User: The target is Methyltransferase type 11 from Flavobacteriaceae, possibly a single domain of it.

Target sequence: MDVTIYKTNVNNEHVAQQVITQLQAIIPDFMINFDLEDCDNILRLSGNRMVSDLVIQCLTSNGFECSEIV

Starting minibinder sequence: SKALKEHNKQILLKVLDVKSAMFAKVRALIEGPGKFDKAEALRIVKEHRAIAEKIIALSPDAKFRKMAMDHFDRTEGMLLKKIEKKAKEQQ

This is the structural model for those sequences.
């Protein structure tokens, strides 16, 4: 199980839940959570394959910034 | 280089967990019953910062250590502002 971490500008619980729902529809095999108390609004994904392009595309298509940290 | 990136990732994940624990404990004080214990909130921040510093020091990568510490500093600053705001509301 690999964890990937993204810096975002998602700063609202309602928006974060909408993004999680969209991502869950695309990558239902992943555990997904936001840490909105973090200064970078950290998005964590836990899964077994590389999905960074999908994640970045999902957030940017919703008008948010998203970049993988590690 | 790939091994280093994985090492740094594990360090960052641990630091994020420390930060999350710090926020949860301080939030419990802010939202809890009774008078806000500012001194205890500040002690929690200091304690978790010290833990984060020790974890970050495990990386041999100076650029990574600076990035991780800068990130913690910014998040700590946000929490300190919330602590001050709550303390003023209780005066």
């Amino acid at each position: 199980m690999d964890v990937t971490i993204y810096k975002t500008n998602v700063n609202n619980e309602h928006v974060a839940q909408q993004v999680i729902t969209q991502l869950q529809a695309i990558i239902p095999d992943f555990m997904i959570n936001f840490d909105l108390e973090d200064c970078d609004n950290i998005l964590r994904l836990s899964g077994n394959r590389m999905v960074s392009d999908l994640v970045i595309q999902c957030l940017t298509s919703n008008g948010f910034e998203c970049s993988e940290i590690v | 280089s790939k091994a280093l990136k994985e090492h740094n990732k594990q360090i960052l994940l641990k630091v994020l967990d420390v930060k999350s624990a710090m926020f949860a404990k301080v939030r419990a004080l802010i939202e809890g019953p009774g008078k806000f214990d500012k001194a205890e909130a500040l002690r929690i921040v200091k304690e978790h910062r010290a833990i984060a510093e020790k974890i970050i020091a495990l990386s041999p990568d100076a650029k990574f250590r600076k990035m991780a510490m800068d990130h913690f500093d910014r998040t700590e600053g946000m929490l300190l502002k919330k602590i001050e705001k709550k303390a003023k509301e209780q005066q």

Advisor: All structures and effects on binding here are computed predictions rather than measurements.

User: What does K9G do, in the binder's first helix?

Advisor: It is expected to reduce affinity. K9 hydrogen-bonds to the backbone of the target's V3 and lies against target V3 and V70, whereas the mutant cannot be placed reliably on the target. Glycine has no side chain to offer and tends to loosen helices, and either could contribute. The starting design remains the current lead.

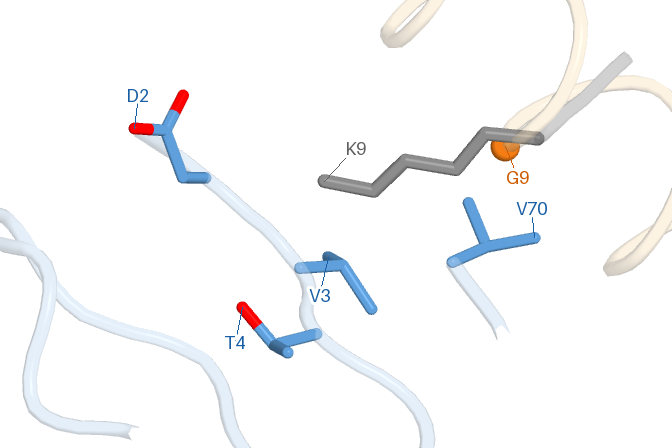
K9G near target D2, V3, T4 and V70, with the old side chain in gray, the new one in orange and target residues in blue. In every panel, a dashed line is a polar contact in that particular model; the description keeps to bonds found in a majority of the models.

User: What about R74K, in the third helix?

Advisor: This mutant scores below the current lead and is set aside. R74 rests against target C39 and forms a salt bridge with target D40; with lysine, the binding mode becomes uncertain. Since the positive charge is preserved, arginine's longer reach or its broad, hydrogen-bonding guanidinium group may be what matters.

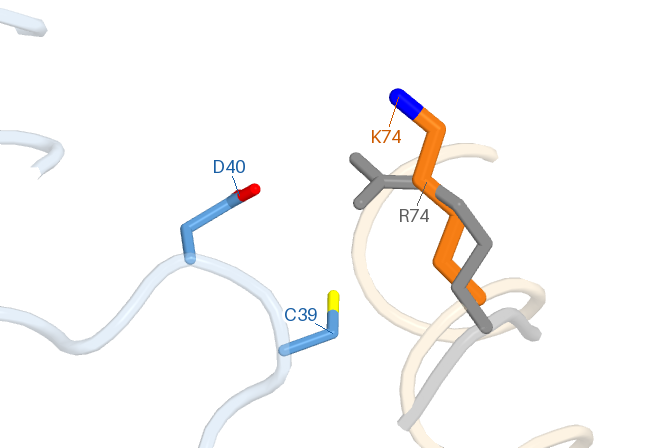
R74K with target C39 and D40.

User: And L13F in the first helix, together with R74D?

Advisor: The pair is predicted to destabilize the complex, so neither is kept. In the current lead, L13 touches the target's V3 and I5 while R74 pairs with its D40, but the mutant yields no dependable arrangement. Phenylalanine might crowd the target's strands and aspartate might repel D40, though this mutant cannot separate the two effects.

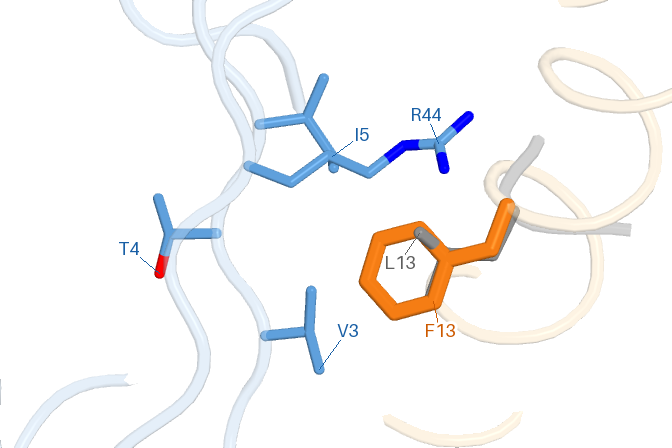
L13F with target V3, T4, I5 and R44.

User: How does L16R, also in the first helix, fare?

Advisor: It is expected to reduce affinity and is dropped. L16 sits against I5, I42 and R44 on the target's strands, and with arginine the prediction settles on no clear complex. A likely reason is that the mutation pushes a charge into a hydrophobic patch, beside the target's own positive R44.

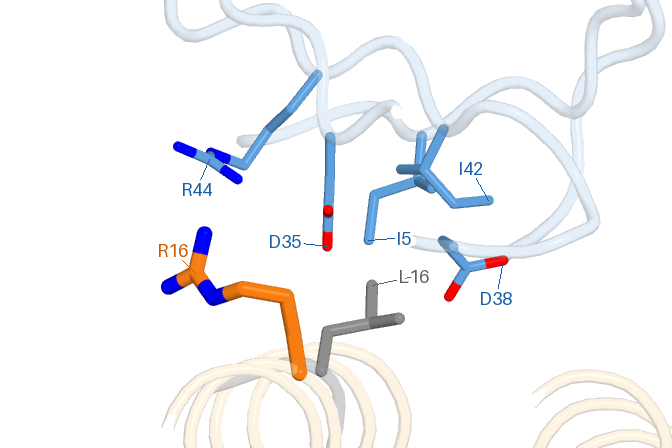
L16R with target I5, D35, D38, I42 and R44.

User: What happens with L12F, one helical turn earlier?

Advisor: It scores far above the starting design and becomes the current lead. Leucine touches only target I5, while phenylalanine also reaches I69 and V70 at the target's C-terminal end. The larger nonpolar side chain probably covers that hydrophobic surface more fully. Elsewhere, binder T75 meets target C39, and binder K9 gains a salt bridge with target D2, although binder E6 also comes near that like charge.

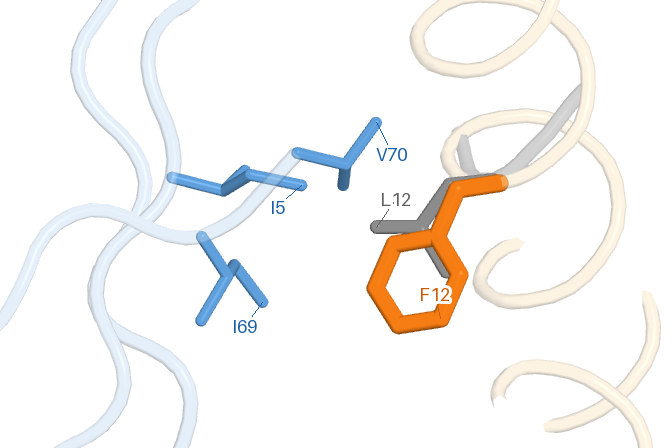
L12F with target I5, I69 and V70.

User: What about I30R in the first helix with M67F in the third?

Advisor: Together they are expected to enhance affinity, and this mutant becomes the current lead. Position 30 has no consistent contact with the target before or after. M67 has none either, but F67 lies against target I69 and V70, joining binder F12 on that patch. Binder E6 and K9 both lose their proximity to target D2. The new hydrophobic contact makes M67F the more plausible contributor, but neither mutation is tested alone.

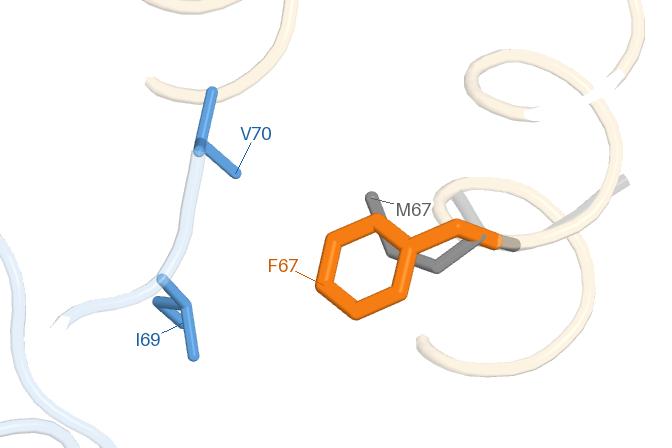
M67F with target I69 and V70.

User: What does F12Y do in the first helix?

Advisor: It is predicted to destabilize the complex greatly, so F12 stays. Tyrosine touches the same target residues, I5, I69 and V70, but its hydroxyl may be costly to bury among them. The other end of the interface also shifts: binder K19 loses its salt bridge to target D35, binder K19 and M78 no longer lie against target D38, and binder H71 gains a hydrogen bond to target D40.

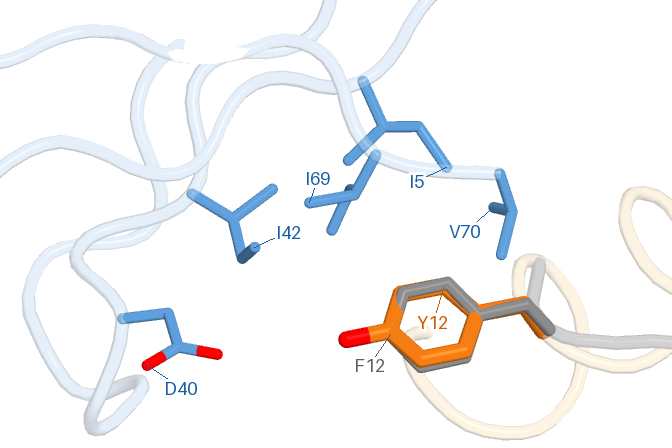
F12Y with target I5, D40, I42, I69 and V70.

User: And L13I, next door?

Advisor: It scores about level with the current lead and is not adopted. Isoleucine keeps leucine's contacts with target V3 and I5, suggesting that either aliphatic shape fits. Binder F12 loses touch with target I5, and binder K9 regains its salt bridge to target D2, with binder E6 again close to that acid.

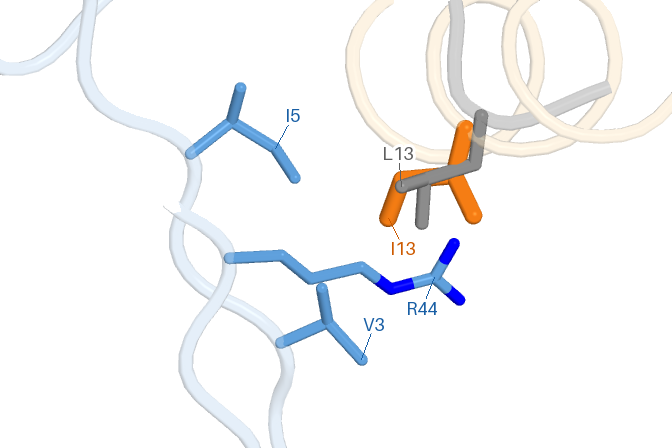
L13I with target V3, I5 and R44.

User: What about K5L, near the start of the first helix?

Advisor: Predicted affinity is essentially unchanged, so K5 stays. Neither lysine nor leucine engages the target consistently here, and the added hydrophobicity apparently finds nothing to cover.

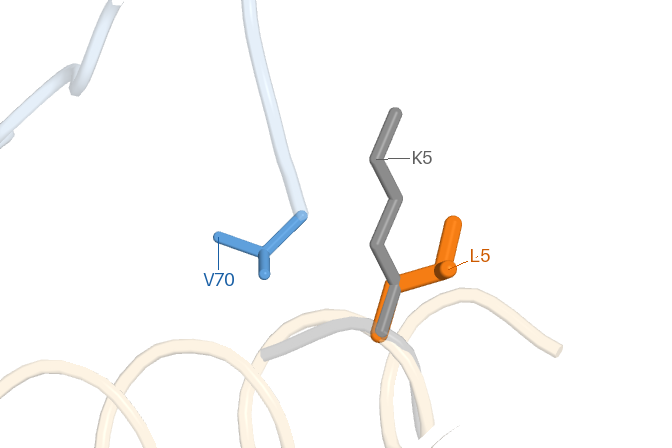
K5L with target V70.

User: How does L13I do alongside F23H, farther along that helix?

Advisor: The combination scores below the current lead and is discarded. I13 still touches target V3 and I5. H23 keeps phenylalanine's contact with target E37 and adds a hydrogen bond to its backbone, and binder H71 gains one to target D40. However, binder F12 loses target I5, and binder K19 loses both its salt bridge to target D35 and its close fit against D38. Because L13I alone is neutral, suspicion falls on F23H or the pairing. Extra hydrogen bonds may not repay the disturbance to their neighbours.

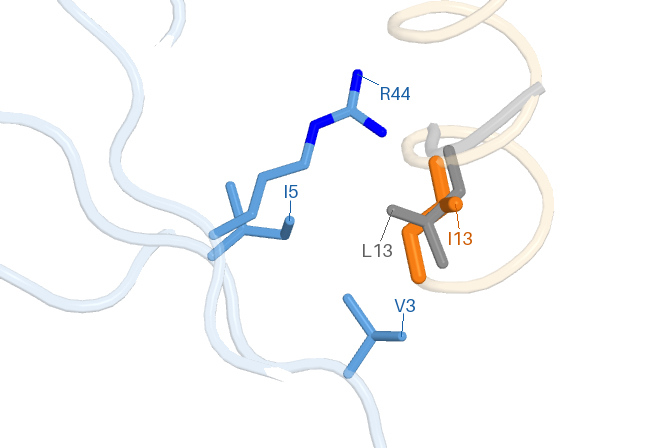
L13I with target V3, I5 and R44.

User: What does R74D do by itself, in the third helix?

Advisor: It is expected to reduce affinity sharply, and R74 is retained. Arginine lies against target C39 and pairs with D40, while the aspartate mutant has no trustworthy docked position. A short, negative side chain cannot form that salt bridge and would probably repel the acidic loop. As lysine also falls short, the site seems to need arginine's shape as well as its charge.

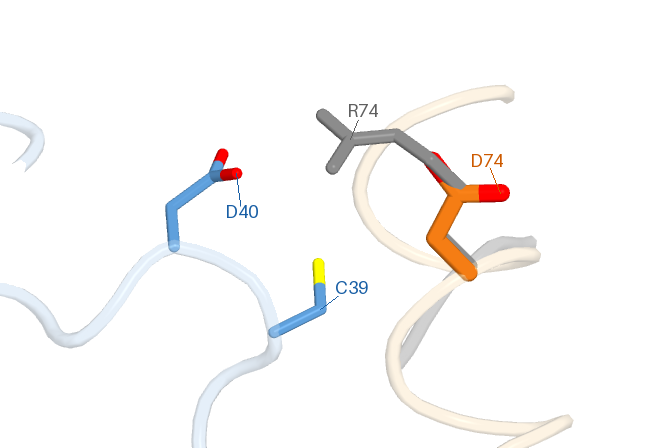
R74D with target C39 and D40.

User: And F12M, back in the first helix?

Advisor: It scores on a par with the current lead, which keeps F12. Methionine maintains contact with target I5 and V70 but gives up I69, which binder F67 may cover well enough. Taken with leucine and tyrosine, this suggests that the position favors a long or bulky nonpolar side chain, not necessarily an aromatic one.

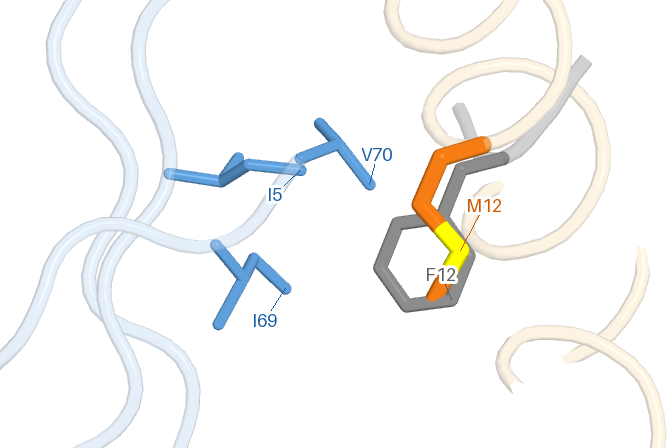
F12M with target I5, I69 and V70.

User: What happens with T75N, in the third helix?

Advisor: It is predicted to stabilize the complex and becomes the current lead. T75 touches target C39 and hydrogen-bonds to its backbone. Asparagine keeps both interactions, and it also nestles against target D38 and hydrogen-bonds to it. Its amide probably suits this loop by reaching farther and donating hydrogen bonds without adding negative charge. The gain comes even though binder H71 loses contact with target C39 and binder M78 with target D38.

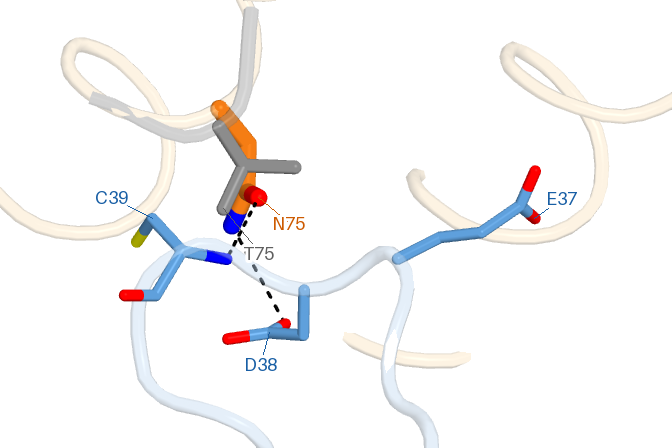
T75N with target E37, D38 and C39.

User: What about E40L, in the binder's second helix?

Advisor: No real change in affinity is expected, so it is not carried forward. This position lies away from the target with either side chain. Binder H71 regains contact with target C39, with no evident benefit.

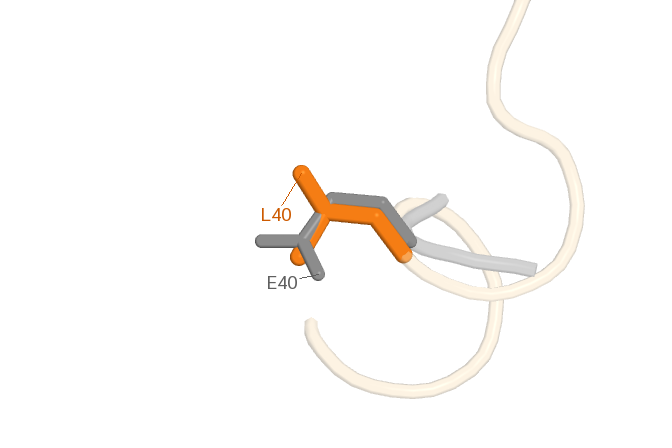
E40L, with no target residue near enough to be drawn.

User: How does F23A fare, in the first helix?

Advisor: It scores much the same as the current lead, and F23 stays. Phenylalanine rests against target E37, whereas alanine only grazes it, and binder H71 again picks up target C39. The ring's contact therefore seems to contribute little, so any penalty from histidine here is unlikely to come simply from losing phenylalanine.

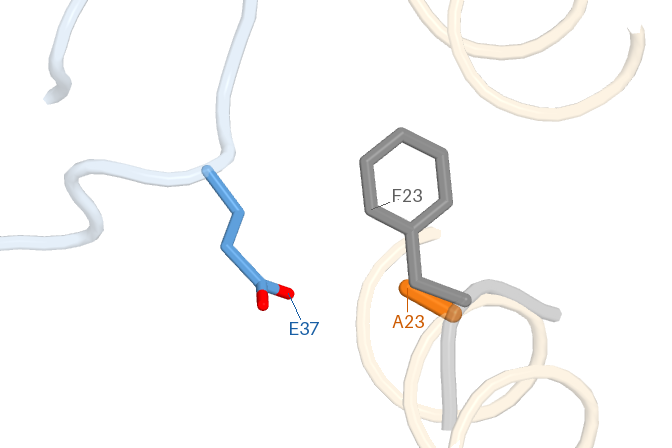
F23A with target E37.

User: And F23A combined with F36L, in a binder loop?

Advisor: Predicted stability of the complex stays about the same, and neither is adopted. A23 again only brushes target E37, and position 36 makes no lasting contact as either phenylalanine or leucine. Binder S20 gains a hydrogen bond to target D35, without a noticeable advantage.

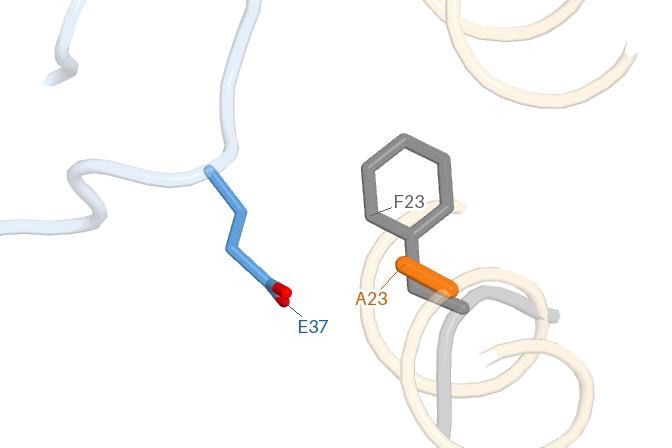
F23A with target E37.

User: What does G77S do, in the third helix?

Advisor: It is expected to leave affinity about where it is, so G77 remains. Neither residue engages the target consistently. Binder R74 comes near the like charge of target K7, apparently at little cost.

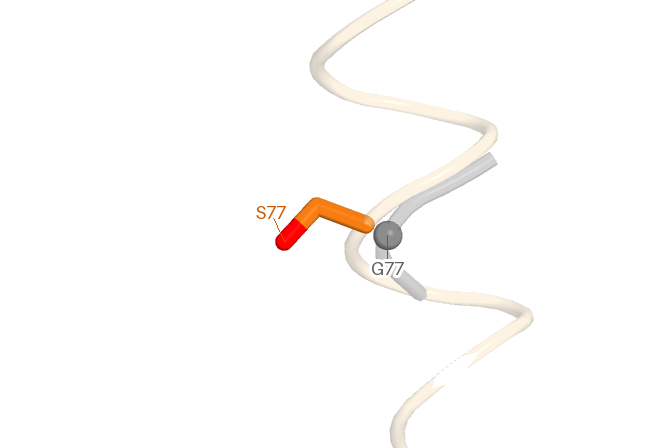
G77S, with no target residue close enough to show.

User: What about K19Y, in the first helix?

Advisor: It is predicted to destabilize the complex and is not kept. K19 forms salt bridges with target D35 and D38 and lies along D38, whereas tyrosine makes only glancing contact with D38. Binder L16 gains contact with target R44, binder F23 with target D38, and binder H71 hydrogen-bonds to target D40. These apparently cannot replace a positive charge between the aspartates.

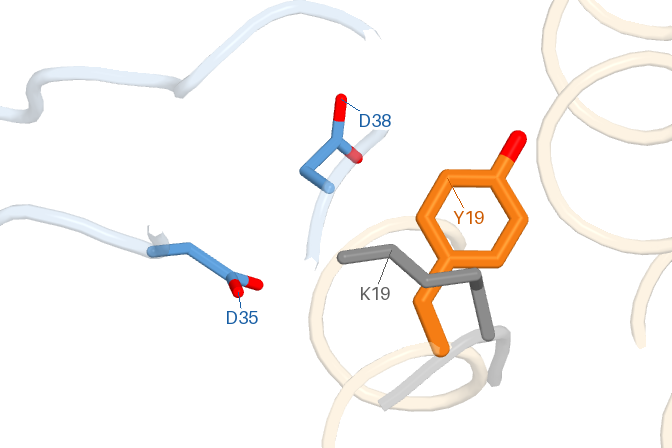
K19Y with target D35 and D38.

User: And Q10E, in the same helix?

Advisor: It scores roughly even with the current lead, so Q10 stays. Neither glutamine nor glutamate has a persistent partner on the target, which probably explains why the added charge is tolerated.

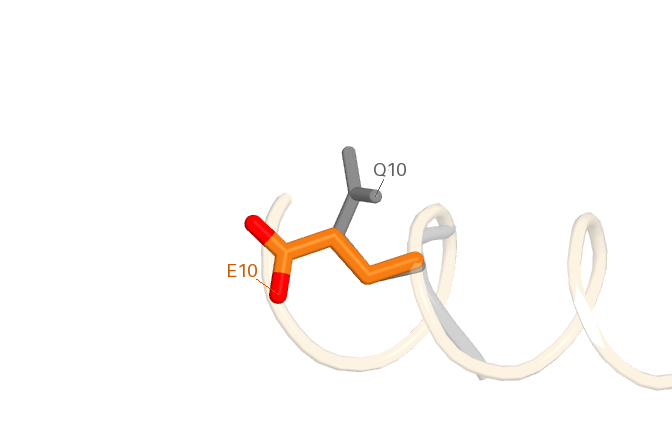
Q10E, with no target residue within drawing range.

User: Which design comes out best overall?

Advisor: The one carrying L12F, I30R, M67F and T75N. It scores far above the starting design, and its interface is predicted with confidence.

Final sequence: SKALKEHNKQIFLKVLDVKSAMFAKVRALREGPGKFDKAEALRIVKEHRAIAEKIIALSPDAKFRKFAMDHFDRNEGMLLKKIEKKAKEQQ

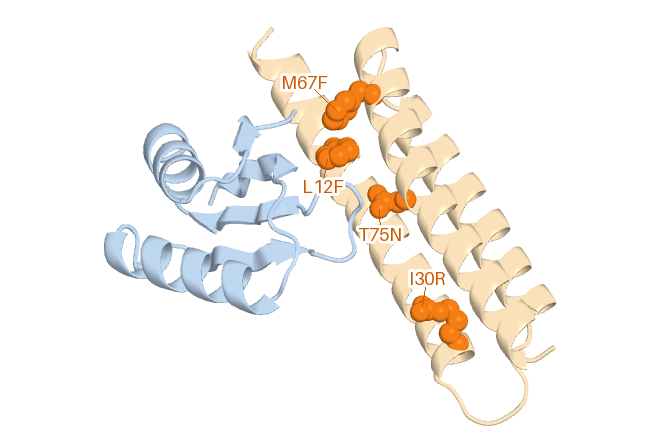
The whole final complex, with the target in pale blue, the binder in pale orange and side chains that differ from the start as orange spheres.

User: What does this target want from a binder?

Advisor: The predictions favor nonpolar cover for the target's V3, I5, I42, I69 and V70. On the binder, that means phenylalanine or methionine at 12, leucine or isoleucine at 13, and leucine at 16. F64 and F67 extend the cover over the target's C-terminal end, though their individual worth is untested. At the edges, binder K9 hydrogen-bonds to the backbone of target V3, and binder D17 pairs with target R44.

Around the target's acidic stretch from D35 to D40, the predictions favor positive charges and hydrogen-bond donors: lysine at 19 for D35 and D38, arginine at 74 for D40, and asparagine at 75 for D38 and the C39 backbone. Binder R27, H71 and M78 add contacts with target E37, D38 and C39, respectively.

They disfavor glycine at 9, a hydroxyl-bearing ring at 12, arginine at 16, tyrosine at 19, and lysine or especially aspartate at 74. Histidine at 23 is suspect, although alanine is tolerated there. The substitutions at binder positions 5, 10, 36, 40 and 77, all outside the interface, make little predicted difference.